# Reading a minibinder interface on the arginine repressor

A valine with its branched, nonpolar side chain open to a partner marks a site on the bacterial arginine repressor, where a patch of β-strands is bordered by glycine-containing loops. Here a helical minibinder of 64 residues is varied against that site. Every structure and every outcome below is computed, and none is measured.

Target sequence: MTPDRRRTRERAILHIIGSRPVRSQIELVAALAREGISTTQTTLSRDFQRLGIVKRPGPGGPRYQRPGRDTTPPSPQRMLAATLSELALDIGPGNALFAIRTLSGCANAVAIALDEADLDGVLATVAGDDTILVLCRDAKTRSALVNELRSLAQL

Starting binder: SPEAEDERKRAILRYMGEQAIADLAGVISPENAAEVMEIVNSGLSVSEIVRRMLEVMERVEAEQ

Computed backbone of the complex, before any changes:
Amino acid sequence: MTPDRRRTRERAILHIIGSRPVRSQIELVAALAREGISTTQTTLSRDFQRLGIVKRPGPGGPRYQRPGRDTTPPSPQRMLAATLSELALDIGPGNALFAIRTLSGCANAVAIALDEADLDGVLATVAGDDTILVLCRDAKTRSALVNELRSLAQL
Amino acid sequence: SPEAEDERKRAILRYMGEQAIADLAGVISPENAAEVMEIVNSGLSVSEIVRRMLEVMERVEAEQ
């Protein structure tokens, strides 16, 4: 990705979320497409982290907001919670592995947030299109992590 | 590169398959264990391997 194309996309993102309520990455992909900018949810997730964009309370419910007068970027853990809350559909227990089911095309965005949160006891993750497989150190760690992630995702 | 990332994911999936079978020793049937290894060594896309792995894990859990 050339810096010029990234900068153009980032400006469009900030303009769109500043001019009207946007409550999902799917809405933002569509809004960007209407302005001639093709992108993916994985790319937007990285843009959000770079730009410090999060959902915040507002009229009509939570919406994406640019960093305001408080320009402190969210921690990776806070970004993971926001990403899971928005994009995860289910987080299931398993015997050796657990899975996170996501909206179609969203698994990589969630996996990035997982990786950046550097969660203890995660040995490996792999994202497909709508599912992330997570391998944990042991069953006790797996159970604790599933419970923690469900709480963060409000599931 | 996209090819290097795909190869990395495939290597991780093989590792996951081996660890899952080891963790499920005594619980997973030989047929399900063989299926896990067939899936992770397949030429299928990463997304399809992930989906099929989840299906096997769900089946193993249901059989308990």
């Amino acid at each position: 990705m050339t810096p010029d194309r990234r900068r153009t996309r980032e400006r469009a993102i900030l303009h769109i979320i500043g001019s009207r309520p946007v409550r999902s990455q799917i809405e933002l992909v569509a809004a960007l497409a209407r302005e001639g900018i093709s992108t993916t949810q994985t790319t937007l997730s990285r843009d959000f982290q770079r730009l410090g964009i999060v959902k915040r309370p507002g009229p009509g419910g939570p919406r994406y907001q640019r960093p305001g007068r408080d320009t402190t970027p969210p921690s990776p853990q806070r970004m993971l919670a926001a990403t899971l809350s928005e994009l995860a559909l289910d987080i299931g227990p398993g015997n050796a592995l657990f899975a996170i089911r996501t909206l179609s095309g969203c698994a990589n965005a969630v996996a990035i947030a997982l990786d950046e949160a550097d969660l203890d006891g995660v040995l490996a993750t792999v994202a497909g299109d709508d599912t992330i497989l997570v391998l944990c150190r042991d069953a006790k760690t797996r159970s604790a992590l599933v419970n923690e992630l469900r709480s963060l995702a409000q599931l | 590169s996209p090819e290097a990332e795909d190869e990395r994911k495939r290597a991780i999936l093989r590792y996951m398959g081996e660890q899952a079978i080891a963790d499920l020793a005594g619980v997973i049937s030989p047929e399900n264990a063989a299926e896990v290894m067939e899936i992770v060594n397949s030429g299928l896309s990463v997304s399809e391997i992930v989906r099929r792995m989840l299906e096997v894990m769900e089946r193993v859990e249901a059989e308990q």

The valine is the target's Val126. The binder starts with helices 1 and 3 against the site, and its Met16 lies across the target's Ala124 to Val126 and Leu133 to Leu135. All substitutions are in the binder. Each mutant is built from the running best, initially the starting design, and compared with it.

## 1. K9S + Y15F

What happens when two helix 1 residues become serine and phenylalanine?

Prediction: The mutant is predicted to bind more weakly. Lys9 hydrogen-bonds to the target's Asn108 and Ala127 backbone and rests on Val126, while Tyr15 lies against the target's Leu135. Serine shortens the first side chain and phenylalanine removes the second's hydroxyl. The mutant has no reliable placement, and either substitution could be responsible.

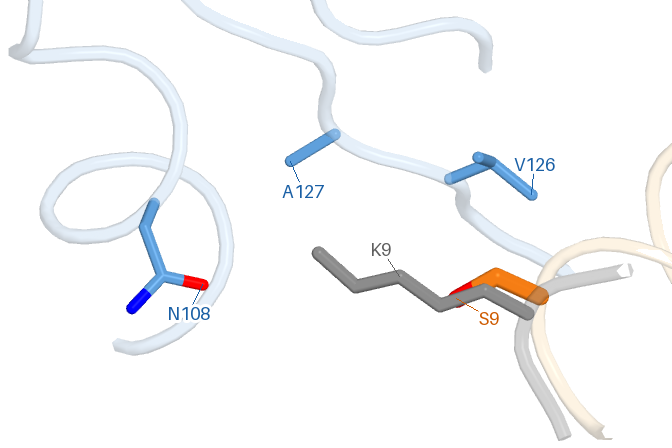
K9S beside Asn108, Val126 and Ala127, with the old side chain gray, the new one orange and target residues blue. Only one of the repeated predictions is pictured each time, with dashes for its possible hydrogen bonds; the description keeps to bonds found in a majority of the models.

## 2. A22K

What does a lysine at position 22 of helix 1 do?

Prediction: It is predicted to be harmless, though no help. Neither alanine nor lysine keeps a contact with the target, so the added charge probably faces solvent. The running best stays.

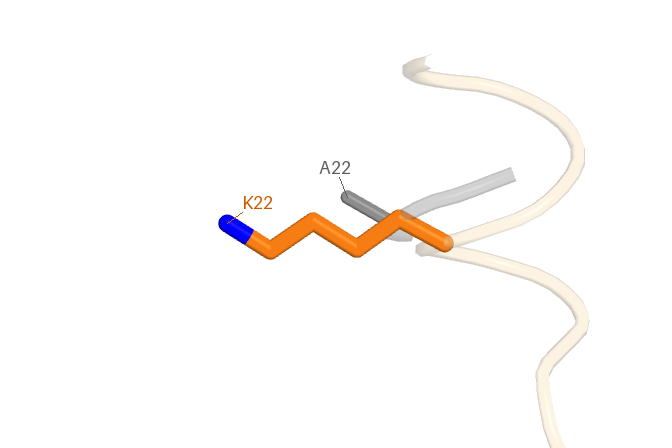
A22K, with no target residue near enough to draw.

## 3. D23R + E61N

How does the binder respond to replacing an acid in each of helices 1 and 3?

Prediction: The predicted effect is strongly negative. Asp23 sits against the target's Ala96, and Glu61 grazes its Pro93 to Asn95 loop. The mutant cannot be placed with confidence. A long, positive arginine may suit this loop poorly, but its effect cannot be separated from that of E61N.

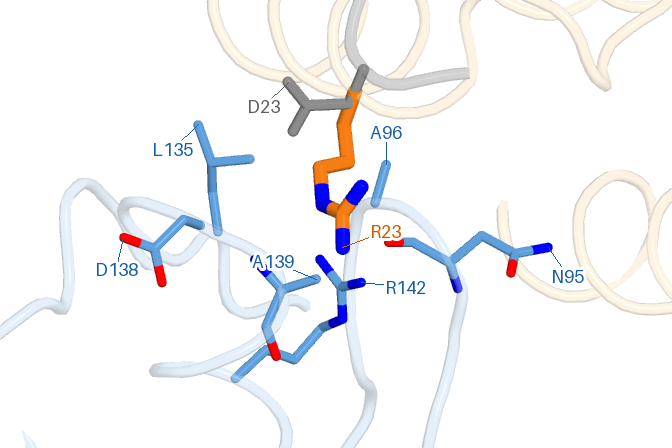
D23R overlaid on the earlier pose, near the target's Asn95, Ala96, Asp138 and Arg142.

## 4. Q64Y

What follows from ending the chain with tyrosine?

Prediction: Q64Y is computed to be unfavorable. Gln64 only brushes the target's Asn95, and the aromatic ring finds no lasting partner. So small a contact change does not readily explain the decline.

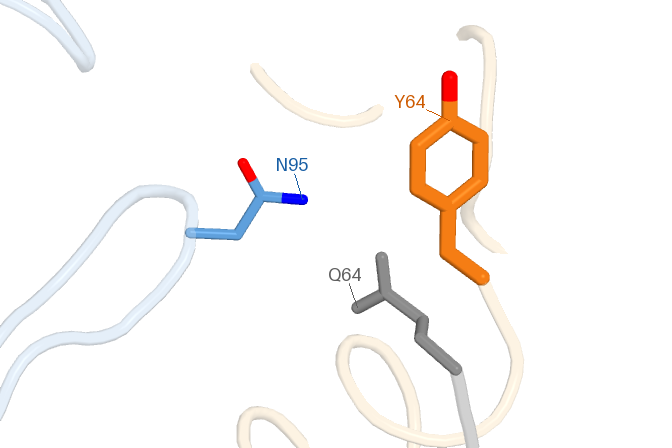
Q64Y near the target's Asn95.

## 5. A20G

What is the effect of glycine at position 20 in helix 1?

Prediction: The mutant is predicted to bind much more weakly. Ala20 rests its methyl group on the target's Leu97, whereas the glycine mutant has no dependable pose. Glycine removes that nonpolar contact and tends to destabilize helices, and both may matter.

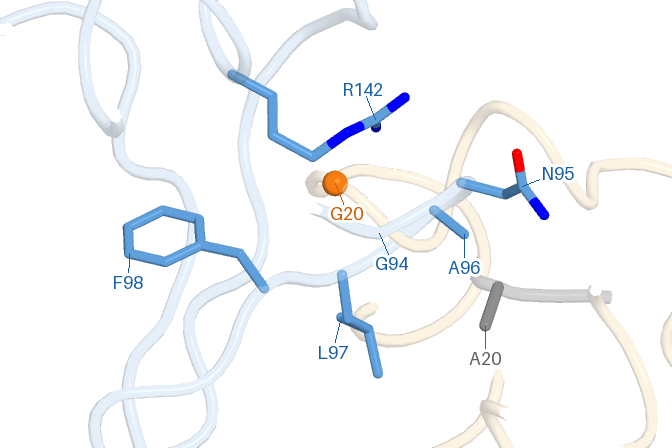
A20G overlaid on the earlier pose, beside the target's Gly94 to Phe98 and Arg142.

## 6. L13Y + L24H

How do rings fare in place of two helix 1 leucines?

Prediction: The pair is predicted to be very harmful. Leu13 contacts the target's Val126, and Leu24 its Asn95 and Ala96. No trustworthy complex emerges afterward. The rigid, more polar rings may fit badly, although neither is tested alone.

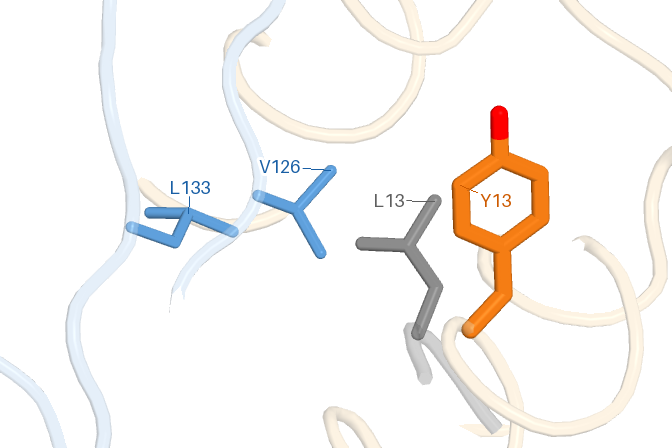
L13Y overlaid on the earlier pose, near the target's Val126 and Leu133.

## 7. L54F

What does phenylalanine do at position 54 in helix 3?

Prediction: The predicted effect is negative. Phe54 keeps the leucine's contacts with the target's Ala99 and Arg101 and adds Thr131. The binder's Arg51 also gains a salt bridge to the target's Asp130, while binder Leu24 loses target Ala96. The larger ring may shift the binder, and added contacts evidently do not guarantee a better prediction.

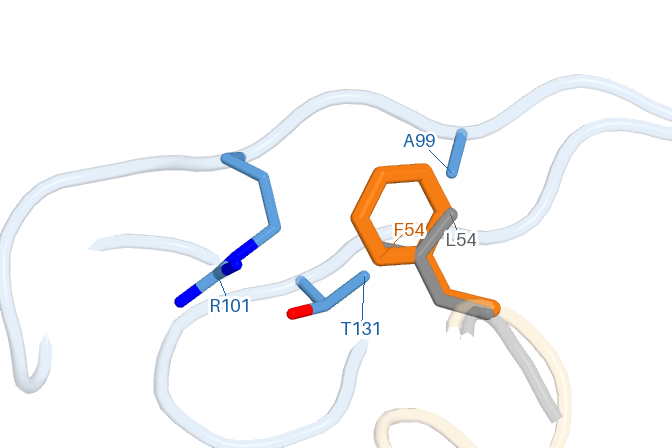
L54F with the target's Ala99, Arg101 and Thr131, the old binder overlaid on the new pose.

## 8. V46Y

What comes of tyrosine at position 46 in helix 3?

Prediction: V46Y is computed to be highly unfavorable. Val46 lightly touches the target's Val126 and Ala127, and with tyrosine the binder's placement becomes uncertain. There may be too little room for a ring here.

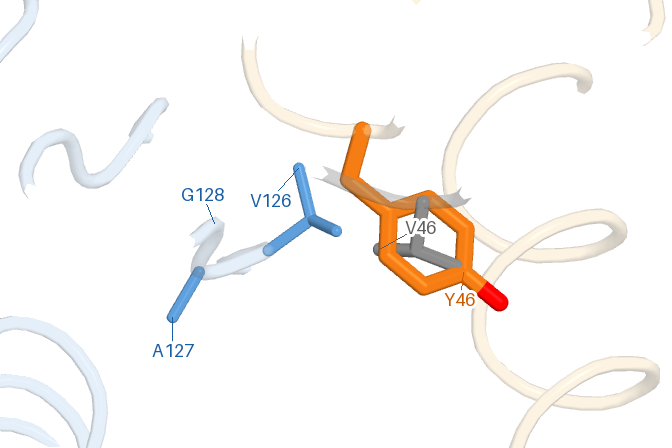
V46Y beside the target's Val126, Ala127 and Gly128.

## 9. A20S + Q64S

How do serines behave in helix 1 and at the chain's end?

Prediction: This mutant is predicted to bind far more weakly. Ala20 lies against the target's Leu97 and Gln64 skims its Asn95, but the mutant gives no reliable pose. Together with A20G, this suggests that position 20 prefers a nonpolar, helix-forming residue, though Q64S may contribute.

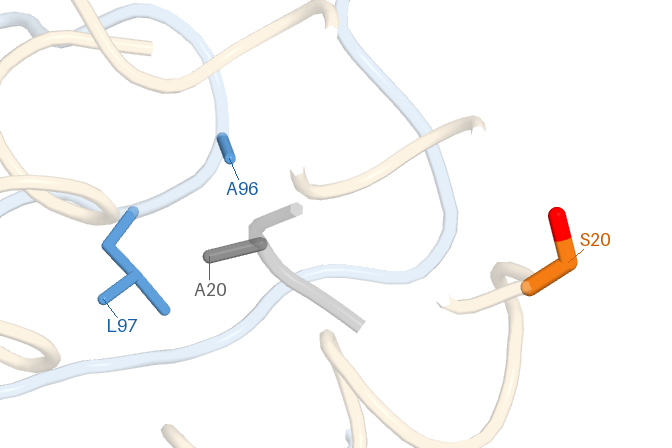
A20S overlaid on the earlier pose, beside the target's Ala96 and Leu97.

## 10. K9L

What happens with leucine at position 9 in helix 1?

Prediction: The predicted effect is severely negative, leaving no credible arrangement of the complex. Leucine could in principle meet the target's Val126, but cannot make the lysine's hydrogen bonds to Asn108 and Ala127. A purely nonpolar side chain may be ill suited to this partly polar edge.

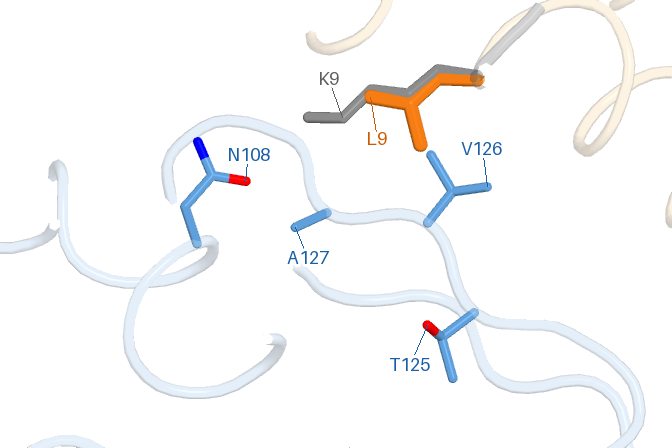
K9L overlaid on the earlier pose, near the target's Asn108, Thr125, Val126 and Ala127.

## 11. Y15I + S47A

What results from isoleucine in helix 1 and alanine in helix 3?

Prediction: The combination is predicted to be very harmful. Tyr15 covers the target's Leu135, while Ser47 sits on its Gly128 and hydrogen-bonds to the Asp129 backbone. The substitutions remove a ring and that bonding hydroxyl, and the pose becomes unreliable. This mutant cannot show which loss matters.

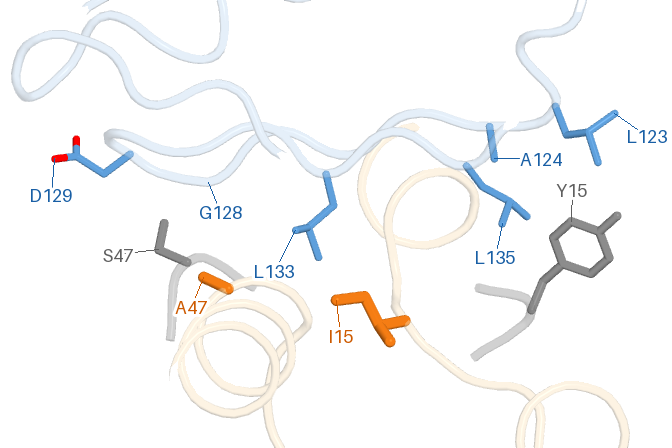
Y15I + S47A overlaid on the earlier pose, with target residues including Ala124, Gly128, Asp129 and Leu135.

## 12. K9N + Y15I

How do asparagine and isoleucine fare together in helix 1?

Prediction: The mutant is predicted to bind more tightly and becomes the running best. Asn9 stays on the target's Val126 without the lysine's hydrogen bonds, and Ile15 only grazes Leu135. The binder's Ile12 gains the target's Ala124, while Leu24 leaves Ala96.

Shorter side chains may let helix 1 settle differently, but neither substitution can take sole credit. The lysine's bonds are dispensable in this combination, so their loss alone is an incomplete explanation for K9L.

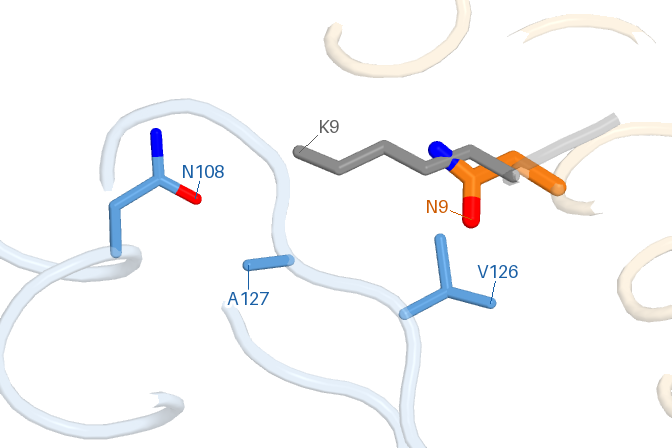
K9N beside the target's Asn108, Val126 and Ala127.

## 13. L24N

What does asparagine do at position 24 of helix 1?

Prediction: L24N is predicted to be helpful and joins the running best. By now Leu24 has no persistent target contact, and Asn24 has none either. A polar residue may suit an exposed position better, but the contacts do not explain the gain.

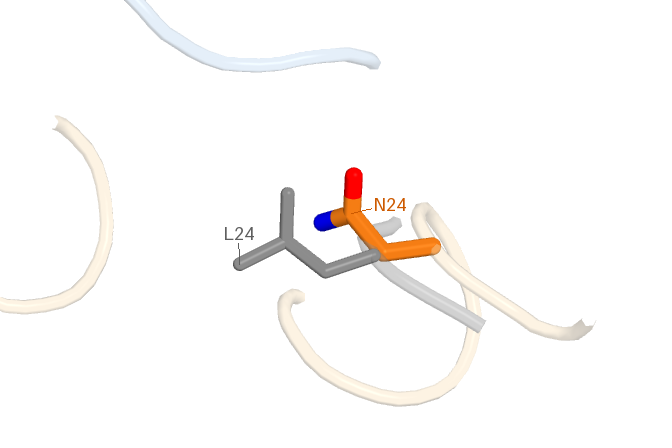
L24N, with no target residue within drawing range.

## 14. A20L + N32D

What follows from leucine in helix 1 and aspartate in helix 2?

Prediction: The predicted effect is positive, and both are carried forward. In the running best, Ala20 touches the target's Leu97 only lightly, and Leu20 does likewise. Position 32 makes no steady contact either way. The binder's Asp23 loses a hydrogen bond to the Leu97 backbone. Leucine fits the nonpolar, helix-forming preference inferred earlier, but the contacts reveal no clear source of improvement, and N32D may contribute.

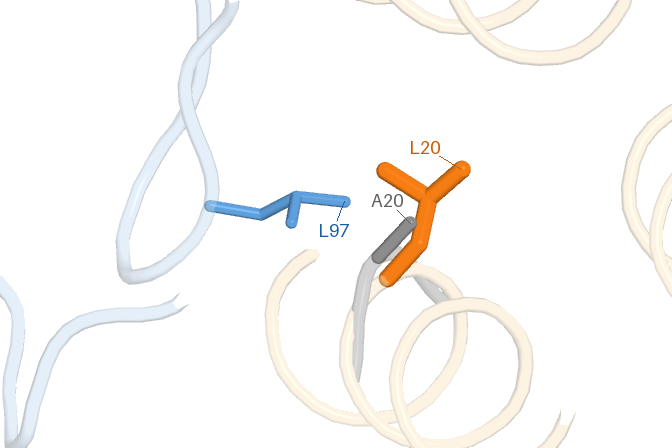
A20L next to the target's Leu97.

## 15. D23N

What happens when an aspartate in helix 1 becomes its amide?

Prediction: The mutant is predicted to bind much more weakly. Both residues lie against the target's Asn95 and hydrogen-bond to it through their own backbone. Asn23, however, loses the aspartate's bond to the Ala96 backbone, and the binder's Met57 parts from the target's Pro93. A carboxylate accepts backbone hydrogen bonds more strongly than an amide does, so it may anchor this loop. That also fits the result with arginine here.

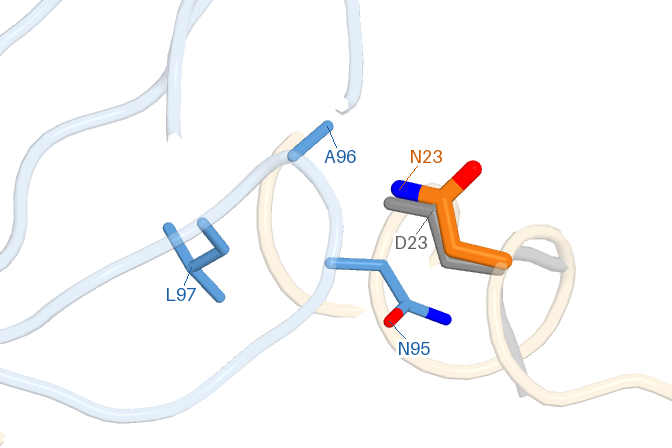
D23N beside the target's Asn95, Ala96 and Leu97.

## 16. E7R + S47A

How does the binder take arginine in helix 1 with alanine in helix 3?

Prediction: The predicted effect is neutral, and neither substitution is kept. Position 7 has no steady target contact before or after. Ala47 remains on the target's Gly128 but loses the bond to the Asp129 backbone. That bond seems dispensable here, unless E7R compensates. Both halves of Y15I + S47A thus prove tolerable in other settings.

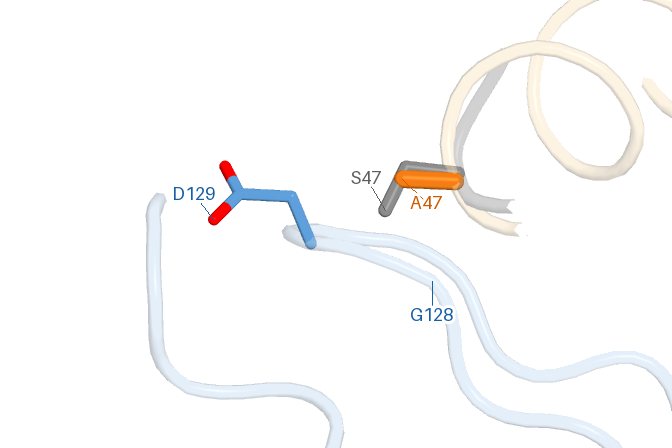
S47A beside the target's Gly128 and Asp129.

## The resulting design

The best design overall is mutant 14, carrying K9N + Y15I + A20L + L24N + N32D. It is predicted to bind much more tightly than the starting design, with a confidently modelled interface.

Final binder: SPEAEDERNRAILRIMGEQLIADNAGVISPEDAAEVMEIVNSGLSVSEIVRRMLEVMERVEAEQ

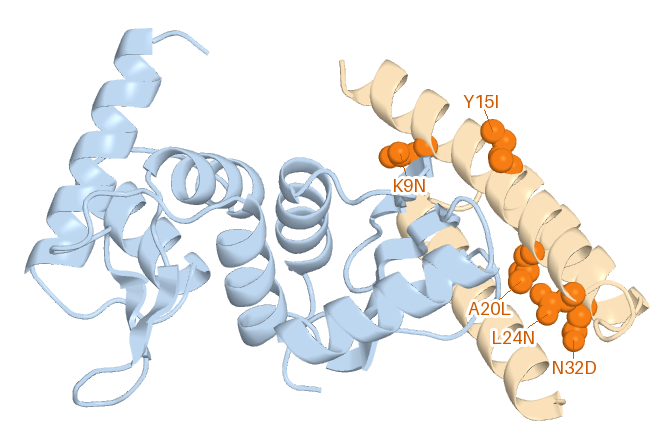
The final complex, with the target pale blue, the binder pale orange and side chains that differ from the start as orange spheres.

## What this target wants from a binder

The predictions favor nonpolar coverage of the strands. The binder's Met16 spans the target's Leu97, Ala124 to Val126 and Leu133 to Leu135. Binder Asn9, Ile12 and Leu13 gather around Val126, and Gln19 meets Leu135. From helix 3, Val50 and Met53 cover Leu133, Leu54 meets Arg101 and Thr131, and Met57 reaches Pro93, Leu97 and Phe98, with Glu58 and Glu61 also against Pro93. Many of these positions are never varied, so their roles rest on the modelled structure alone.

At the edges, the predictions favor aspartate at binder position 23 against the target's Asn95 and Ala96, and accept a small residue at 47 against Gly128. They also favor Asn9 paired with Ile15, Leu20 paired with Asp32, and asparagine at 24. They disfavor leucine at 9, glycine and probably serine at 20, loss of the carboxylate at 23, and aromatic rings at 46, 54 and 64. Because a substitution can fare differently with different partners, each combination needs its own prediction.